Nanobody variants against a nuclear transport factor 2 family protein

Target, from a Gammaproteobacteria bacterium: MSRTSDIAEVRSIIEKYIQGSGTGDAELLRSIFHKDAVMMGAMGDDSMEGTPEPFFKMVDDAPPLLDSGADYLAEIVDIQVFGKAAIATLSEEGFFGMGFVDSFHLLNTDGEWKITSKVFNRD

Starting nanobody, numbered sequentially along the chain: QVQLQESGGGLVQAGGSLRLSCAASGSISRIKFVGWYRQAPGKQRELVAVIDDGGTNYADSVKGRFTISRDNAKNTVYLQMDSLRPEDTAVYYCNAILSYSEMELYWGQGTQVTVSS

Structure prediction before any mutation:
């Protein structure tokens, strides 16, 4: 019973990422990221390298995407579960007017899935 | 210390044009990302246009009428607003990201645009 539910649980975590981004809910975003999570990404020739904390602050400081005319849309491209580890891929548009492809790694600790890393590329 | 300052707002008749500027000053390198937002009385801020190294994007309500551009030598981003309508009346704000490593947003103080019918 728990094997097929693992994919659904990972999907639920990524859906909370989408919801948190769209509604400007930094608390929700903090709840789905592991405390030691990392966030890395390419912004053209530049990069973001570090933890998710700057991302959480930005979400908290900016107008919510869904209320700001940004036309935020996101689609889960892939989810793969490997026991207590998982990967997921998300395509986003309208994230502060930008598009991204995000790769996530997740870990299940004591029955709870958390995002341990996000690596992204600006379209 | 980095500061953003908007300018170029004012009163204009419907059909007219304005050019807003968002100038960055202080100890900065090149501006990485700039967004323009607007806020009408009693409404939330809404995104109008963005520019970064990957290009530009616009809200549907302003496409074809507004153009965002930048002058990296002056650390300044412009919003050219043509064919203005009364519903464009708002305080216009710019924000900027100067370093993606820290993802810190800087906001300007805002400039009023009023479009009379």
């Amino acid at each position: 019973m728990s094997r097929t539910s693992d994919i659904a649980e990972v999907r639920s975590i990524i859906e909370k990422y989408i919801q948190g981004s769209g509604t400007g809910d930094a608390e929700l975003l903090r709840s789905i990221f592991h405390k030691d999570a990392v966030m890395m990404g390419a912004m053209g020739d530049d990069s973001m390298e570090g933890t998710p904390e700057p991302f959480f602050k930005m979400v908290d400081d900016a107008p919510p995407l869904l209320d700001s005319g940004a036309d935020y849309l996101a689609e889960i491209v892939d989810i793969q579960v490997f026991g207590k580890a998982a990967i997921a891929t998300l395509s986003e548009e309208g994230f502060f007017g930008m598009g991204f492809v995000d790769s996530f790694h997740l870990l299940n600790t004591d029955g709870e899935w958390k995002i341990t890393s996000k690596v992204f590329n600006r379209d | 210390q980095v500061q953003l300052q908007e300018s170029g707002g004012g009163l204009v008749q419907a059909g007219g044009s304005l050019r807003l500027s968002c100038a960055a000053s202080g100890s900065i390198s090149r501006i990485k990302f700039v967004g323009w937002y607007r806020q009408a009385p009693g409404k939330q801020r809404e995104l109008v246009a963005v520019i970064d190294d990957g290009g530009t994007n616009y809200a549907d309500s302003v496409k074809g009428r507004f153009t965002i551009s930048r002058d990296n030598a002056k650390n300044t981003v412009y919003l050219q607003m043509d064919s203005l309508r009364p519903e464009d009346t708002a305080v216009y704000y710019c924000n900027a990201i100067l370093s993606y490593s820290e993802m810190e947003l800087y906001w300007g103080q805002g400039t009023q645009v009023t479009v009379s019918s």

All structures here are models, and the effects on binding are predictions that no experiment has tested.

R30W+K32N+N57Y+Y100H ranks far worse than the starting nanobody, which remains the working design. Originally, binder K32 forms a salt bridge with target D46, binder N57 hydrogen-bonds to the target's G97 backbone, and binder Y100 rests against target M43 and D46. R30 only grazes the target. The variant cannot be placed reliably, and no single edit can be blamed.

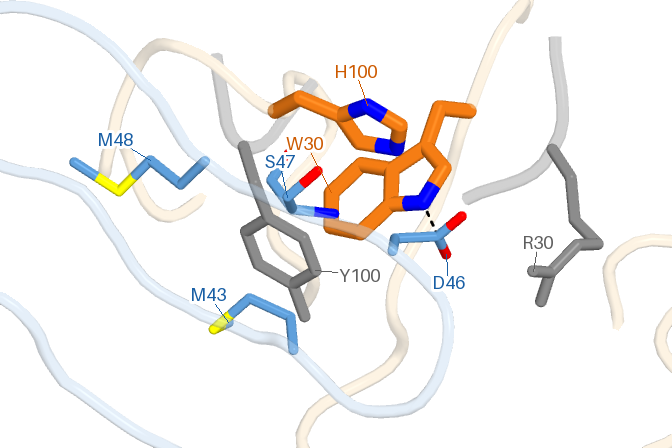
Y100H and R30W near target M43, D46, S47 and M48, with old side chains gray, new ones orange and target residues blue. Here and below, any dashes link polar atoms that lie close in one sampled model; the text goes by what most predictions agree on, which may be fewer bonds.

S101N ranks better and becomes the working design. This CDR3 serine has no consistent contact, whereas asparagine hydrogen-bonds to the backbone of target E49. The longer amide side chain probably reaches a strand that serine cannot hold.

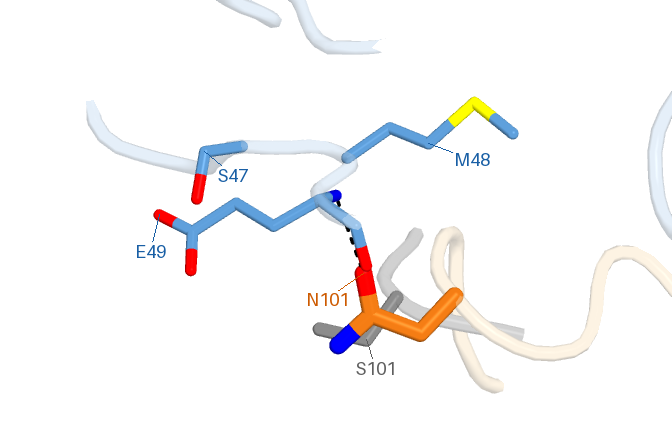
S101N beside target S47, M48 and E49.

Y100T ranks far worse and is dropped. In CDR3, the tyrosine lies against target M43, D46 and M48; with threonine, no dependable pose emerges. A short, branched side chain presumably cannot replace the ring's broad packing surface.

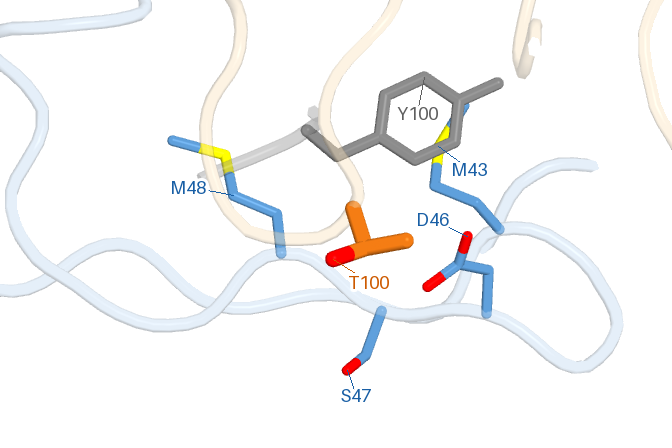
Y100T laid onto the earlier design's pose, with target M43, D46, S47 and M48.

With L105F, the nanobody ranks worse, so leucine stays. Both side chains contact target M58, D61 and A62 from CDR3. Binder M103 gains a backbone hydrogen bond to target K57, but framework Y37 loses target P63. The bulkier ring may shift the nanobody without finding new partners.

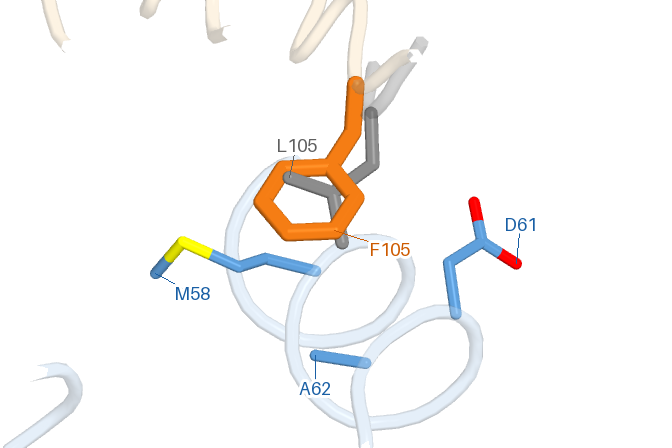
L105F with target M58, D61 and A62.

D52I also ranks worse and is set aside. It trades a CDR2 salt bridge with target R122 for nonpolar contact with target M98. Binder D53 takes over the salt bridge, while binder F33 loses its own contact with M98. The substitute arrangement apparently falls short of the original.

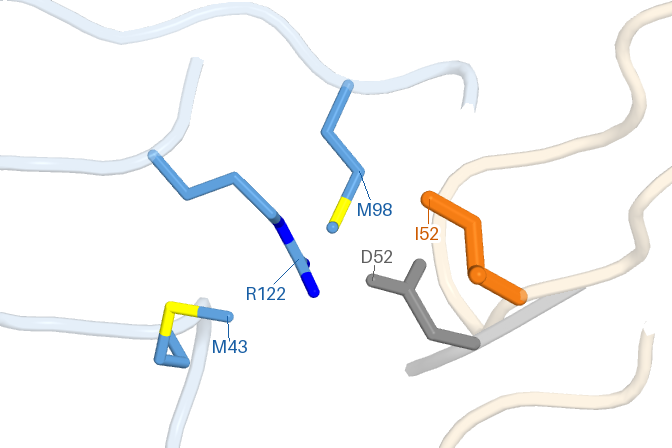
D52I among target M43, M98 and R122.

F33Y+S99D+E102T+M103L ranks better, and all four edits enter the working design. In CDR1, Y33 keeps the ring's contact with target M98, adds packing on target F96 and hydrogen-bonds to its backbone. Binder L103 retains target M48, P54 and M58 and also meets F55, a hydrophobic patch well suited to leucine. Positions 99 and 102 make little or no contact before or after. Y33 and L103 are the likeliest contributors, though neither is tested alone.

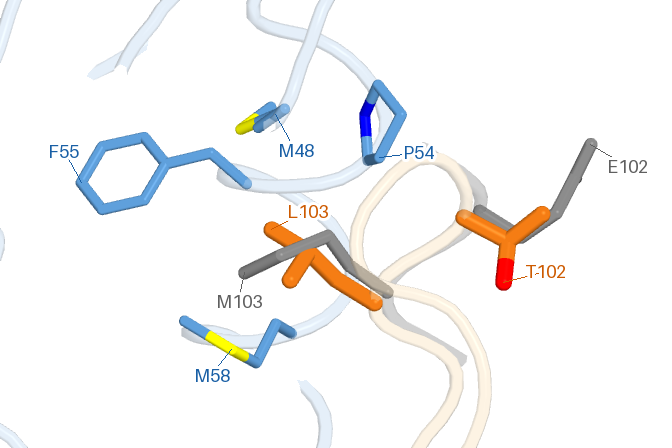
M103L and E102T near target M48, P54, F55 and M58.

Y33F+N101S+T102E+L103M ranks far worse and is discarded. These reversions remove the hydrogen bonds to the target's F96 and E49 backbones, along with the packing on target F55. What remains is the starting sequence plus S99D, so that aspartate seems unable to sustain the gains by itself.

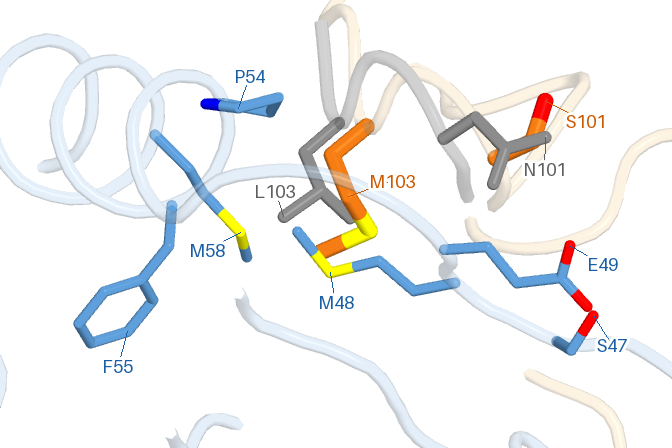
L103M and N101S with target S47, M48, E49, P54, F55 and M58.

The pair D52E+Y100N ranks far worse, leaving the working design unchanged. The model no longer settles on a trustworthy pose. Glutamate keeps the charge that pairs with target R122 but lengthens the side chain, and asparagine removes the ring from target M43 and D46. Given Y100T, losing the tyrosine might be enough to explain the result.

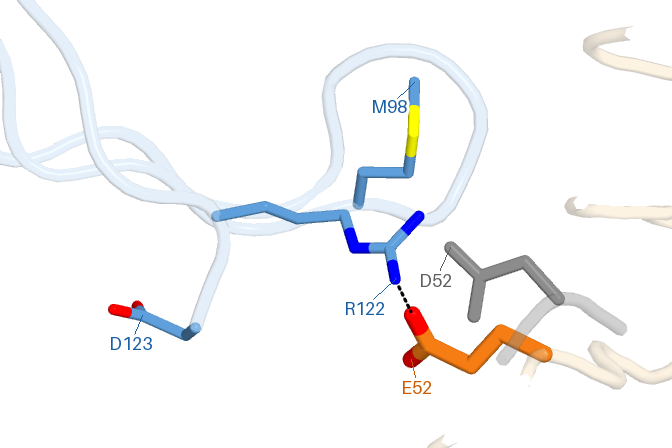
D52E near target M98, R122 and D123.

R30D+D53N+N57L+Y100F ranks far worse and is not kept. Binder N53 replaces a like-charge pairing with a hydrogen bond to target D46, F100 preserves the packing on target M43 and D46, and L105 gains target F96. However, position 30 loses the salt bridge it makes to D46 in the working design, and L57 cannot hydrogen-bond to the target's G97 backbone. These polar losses may outweigh the gains; the role of the tyrosine hydroxyl remains unresolved.

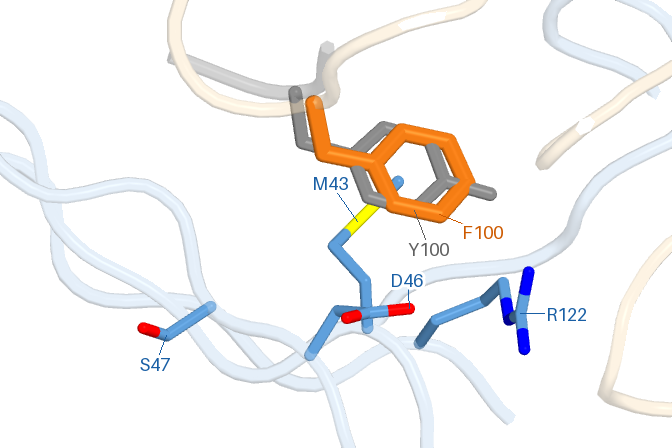
Y100F with target M43, D46, S47 and R122.

For Y100M+N101F the ranking is far worse, and neither edit is retained. Methionine still lies against target M43 and D46, but phenylalanine merely leans on target E49 where asparagine bonds to its backbone. Binder L103 also loses target F55, and binder L105 loses target A62, suggesting that CDR3 sits less snugly overall.

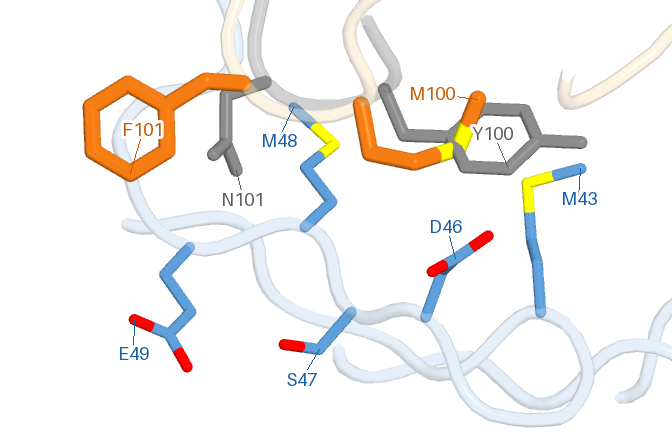
Y100M and N101F beside target M43, D46, S47, M48 and E49.

D53S+G54V ranks better and is carried forward as the working design. In CDR2, serine removes a negative charge near target D46 and only brushes the target's M43 to D46 stretch. Valine packs against target R122, which glycine scarcely reaches. Binder Y37 gains target L65 and binder L105 gains target F96, although framework L47 loses its backbone hydrogen bond with target S68. Reduced repulsion and added packing could both contribute.

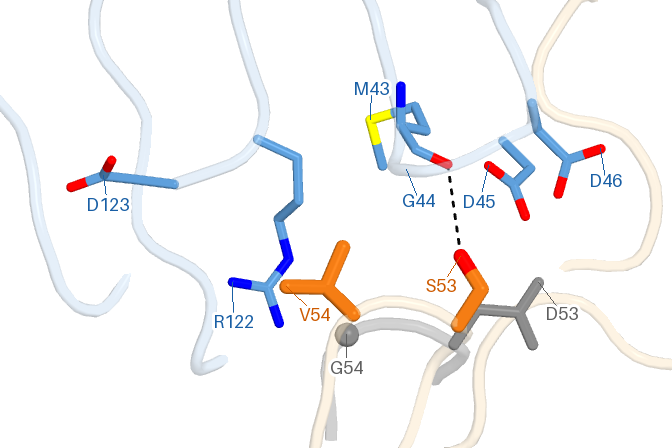
G54V and D53S near target M43, G44, D45, D46, R122 and D123.

Y33F+V54G+N101S+L103W ranks far worse, so the working design stands. Tryptophan reaches target M43 and F120 while keeping M48, P54 and M58, but gives up F55. The other edits forfeit the hydrogen bonds to the target's F96 and E49 backbones and the packing on R122. Binder Y37 also leaves target L65. The larger ring does not appear to repay these losses, though its own effect is unknown.

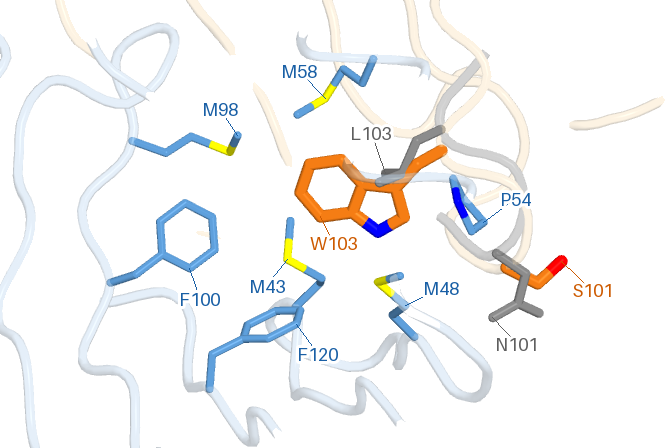
L103W and N101S with target M43, M48, P54, M58, M98, F100 and F120.

T102N ranks worse, and threonine is retained. Either residue at this CDR3 position makes only glancing contact with target P54, so the contacts do not explain the difference.

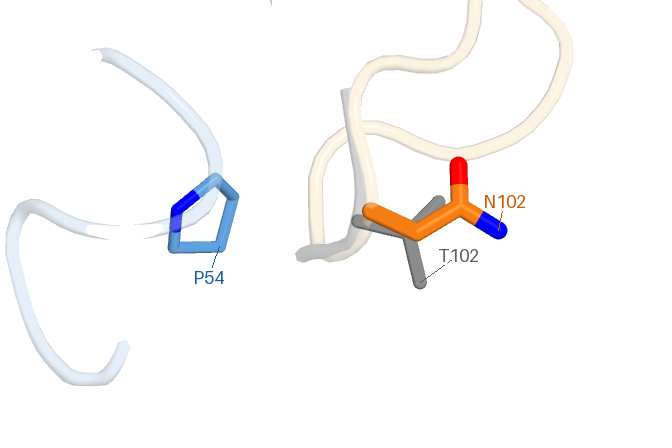
T102N beside target P54.

Y33W+N95K+L103P+L105V ranks worse and is not adopted. Tryptophan preserves the tyrosine's contacts, including the hydrogen bond to target F96, and position 95 stays peripheral. Proline picks up target K57 but loses M48 and F55, while valine withdraws from target M58, A62 and F96. Binder L47 gains packing on target F96 and binder N101 a hydrogen bond to the target's S47 backbone. The smaller CDR3 side chains probably leave too much hydrophobic surface uncovered.

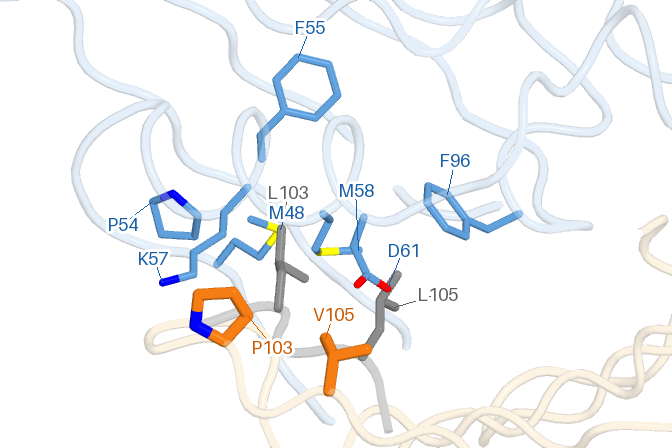
L103P and L105V with target M48, P54, F55, K57, M58, D61 and F96.

On its own, D52Q ranks far worse, so aspartate stays. Glutamine contacts target M98 and R122 and hydrogen-bonds to the arginine, but the salt bridge is gone, as is binder V54's packing on R122. Together with D52I and the D52E variant, this suggests that the site prefers a short, negatively charged side chain.

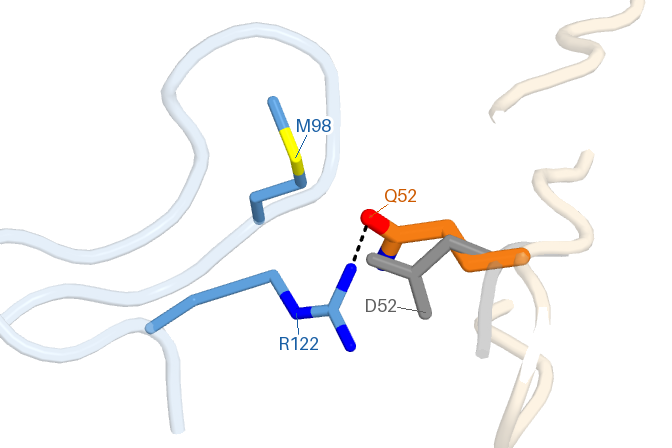
D52Q beside target M98 and R122.

Y100L+L105K ranks far worse and is rejected. Leucine keeps the tyrosine's partners and adds target S47, and binder D52 and V54 gain target M43. Lysine still touches target M58 and F96 but loses A62. A charge on this nonpolar surface may be costly, and leucine may fit less well than a flat ring, but the two effects cannot be separated.

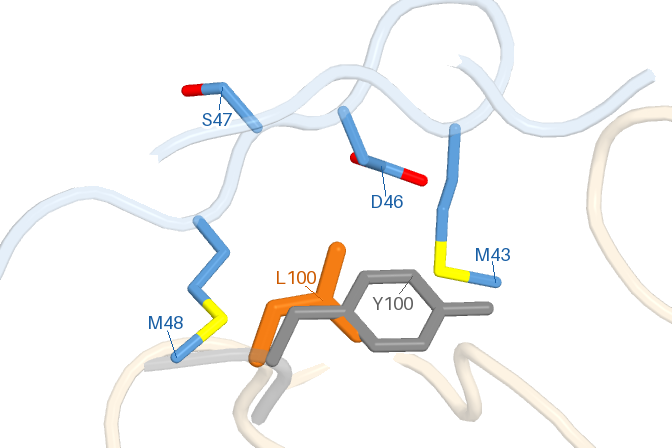
Y100L among target M43, D46, S47 and M48.

The best design overall carries F33Y+D53S+G54V+S99D+S101N+E102T+M103L. It ranks far better than the starting nanobody, and its interface is predicted with confidence.

Final sequence: QVQLQESGGGLVQAGGSLRLSCAASGSISRIKYVGWYRQAPGKQRELVAVIDSVGTNYADSVKGRFTISRDNAKNTVYLQMDSLRPEDTAVYYCNAILDYNTLELYWGQGTQVTVSS

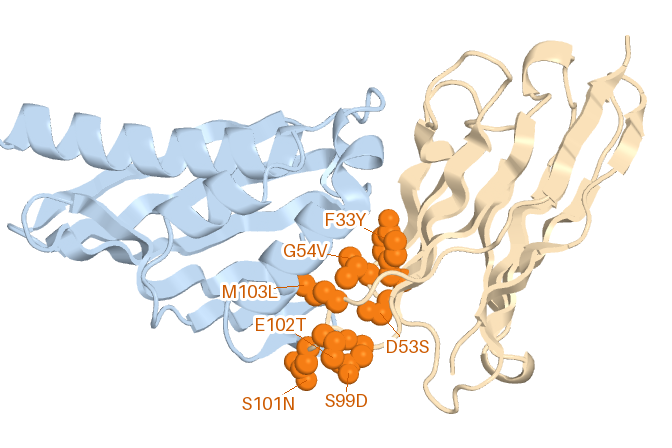
The final complex, with the target pale blue, the binder pale orange and side chains that differ from the start as orange spheres.

For this target, the predictions favor a hydrophobic CDR3 supported by well-placed polar contacts. Binder position 100 is best as tyrosine, against target M43, D46 and M48; every variant replacing it ranks far worse, although only threonine is tried alone. Leucine suits position 103, over target M48, P54, F55 and M58, and position 105, over target M58, A62 and F96. Framework Y37, R45 and W107 gather around target L65.

On the polar side, the models favor a short acid at binder position 52 for target R122, with valine alongside at 54, and a neutral residue at 53 near target D46, which pairs with binder K32. Binder Y33, N57 and N101 supply hydrogen bonds to the target backbone at F96, G97 and E49, respectively. The predictions argue against shrinking residue 100, removing the charge at 52, enlarging 105 to phenylalanine or swapping T102 for asparagine. They also discourage combinations that trade backbone hydrogen bonds for extra hydrophobic contact.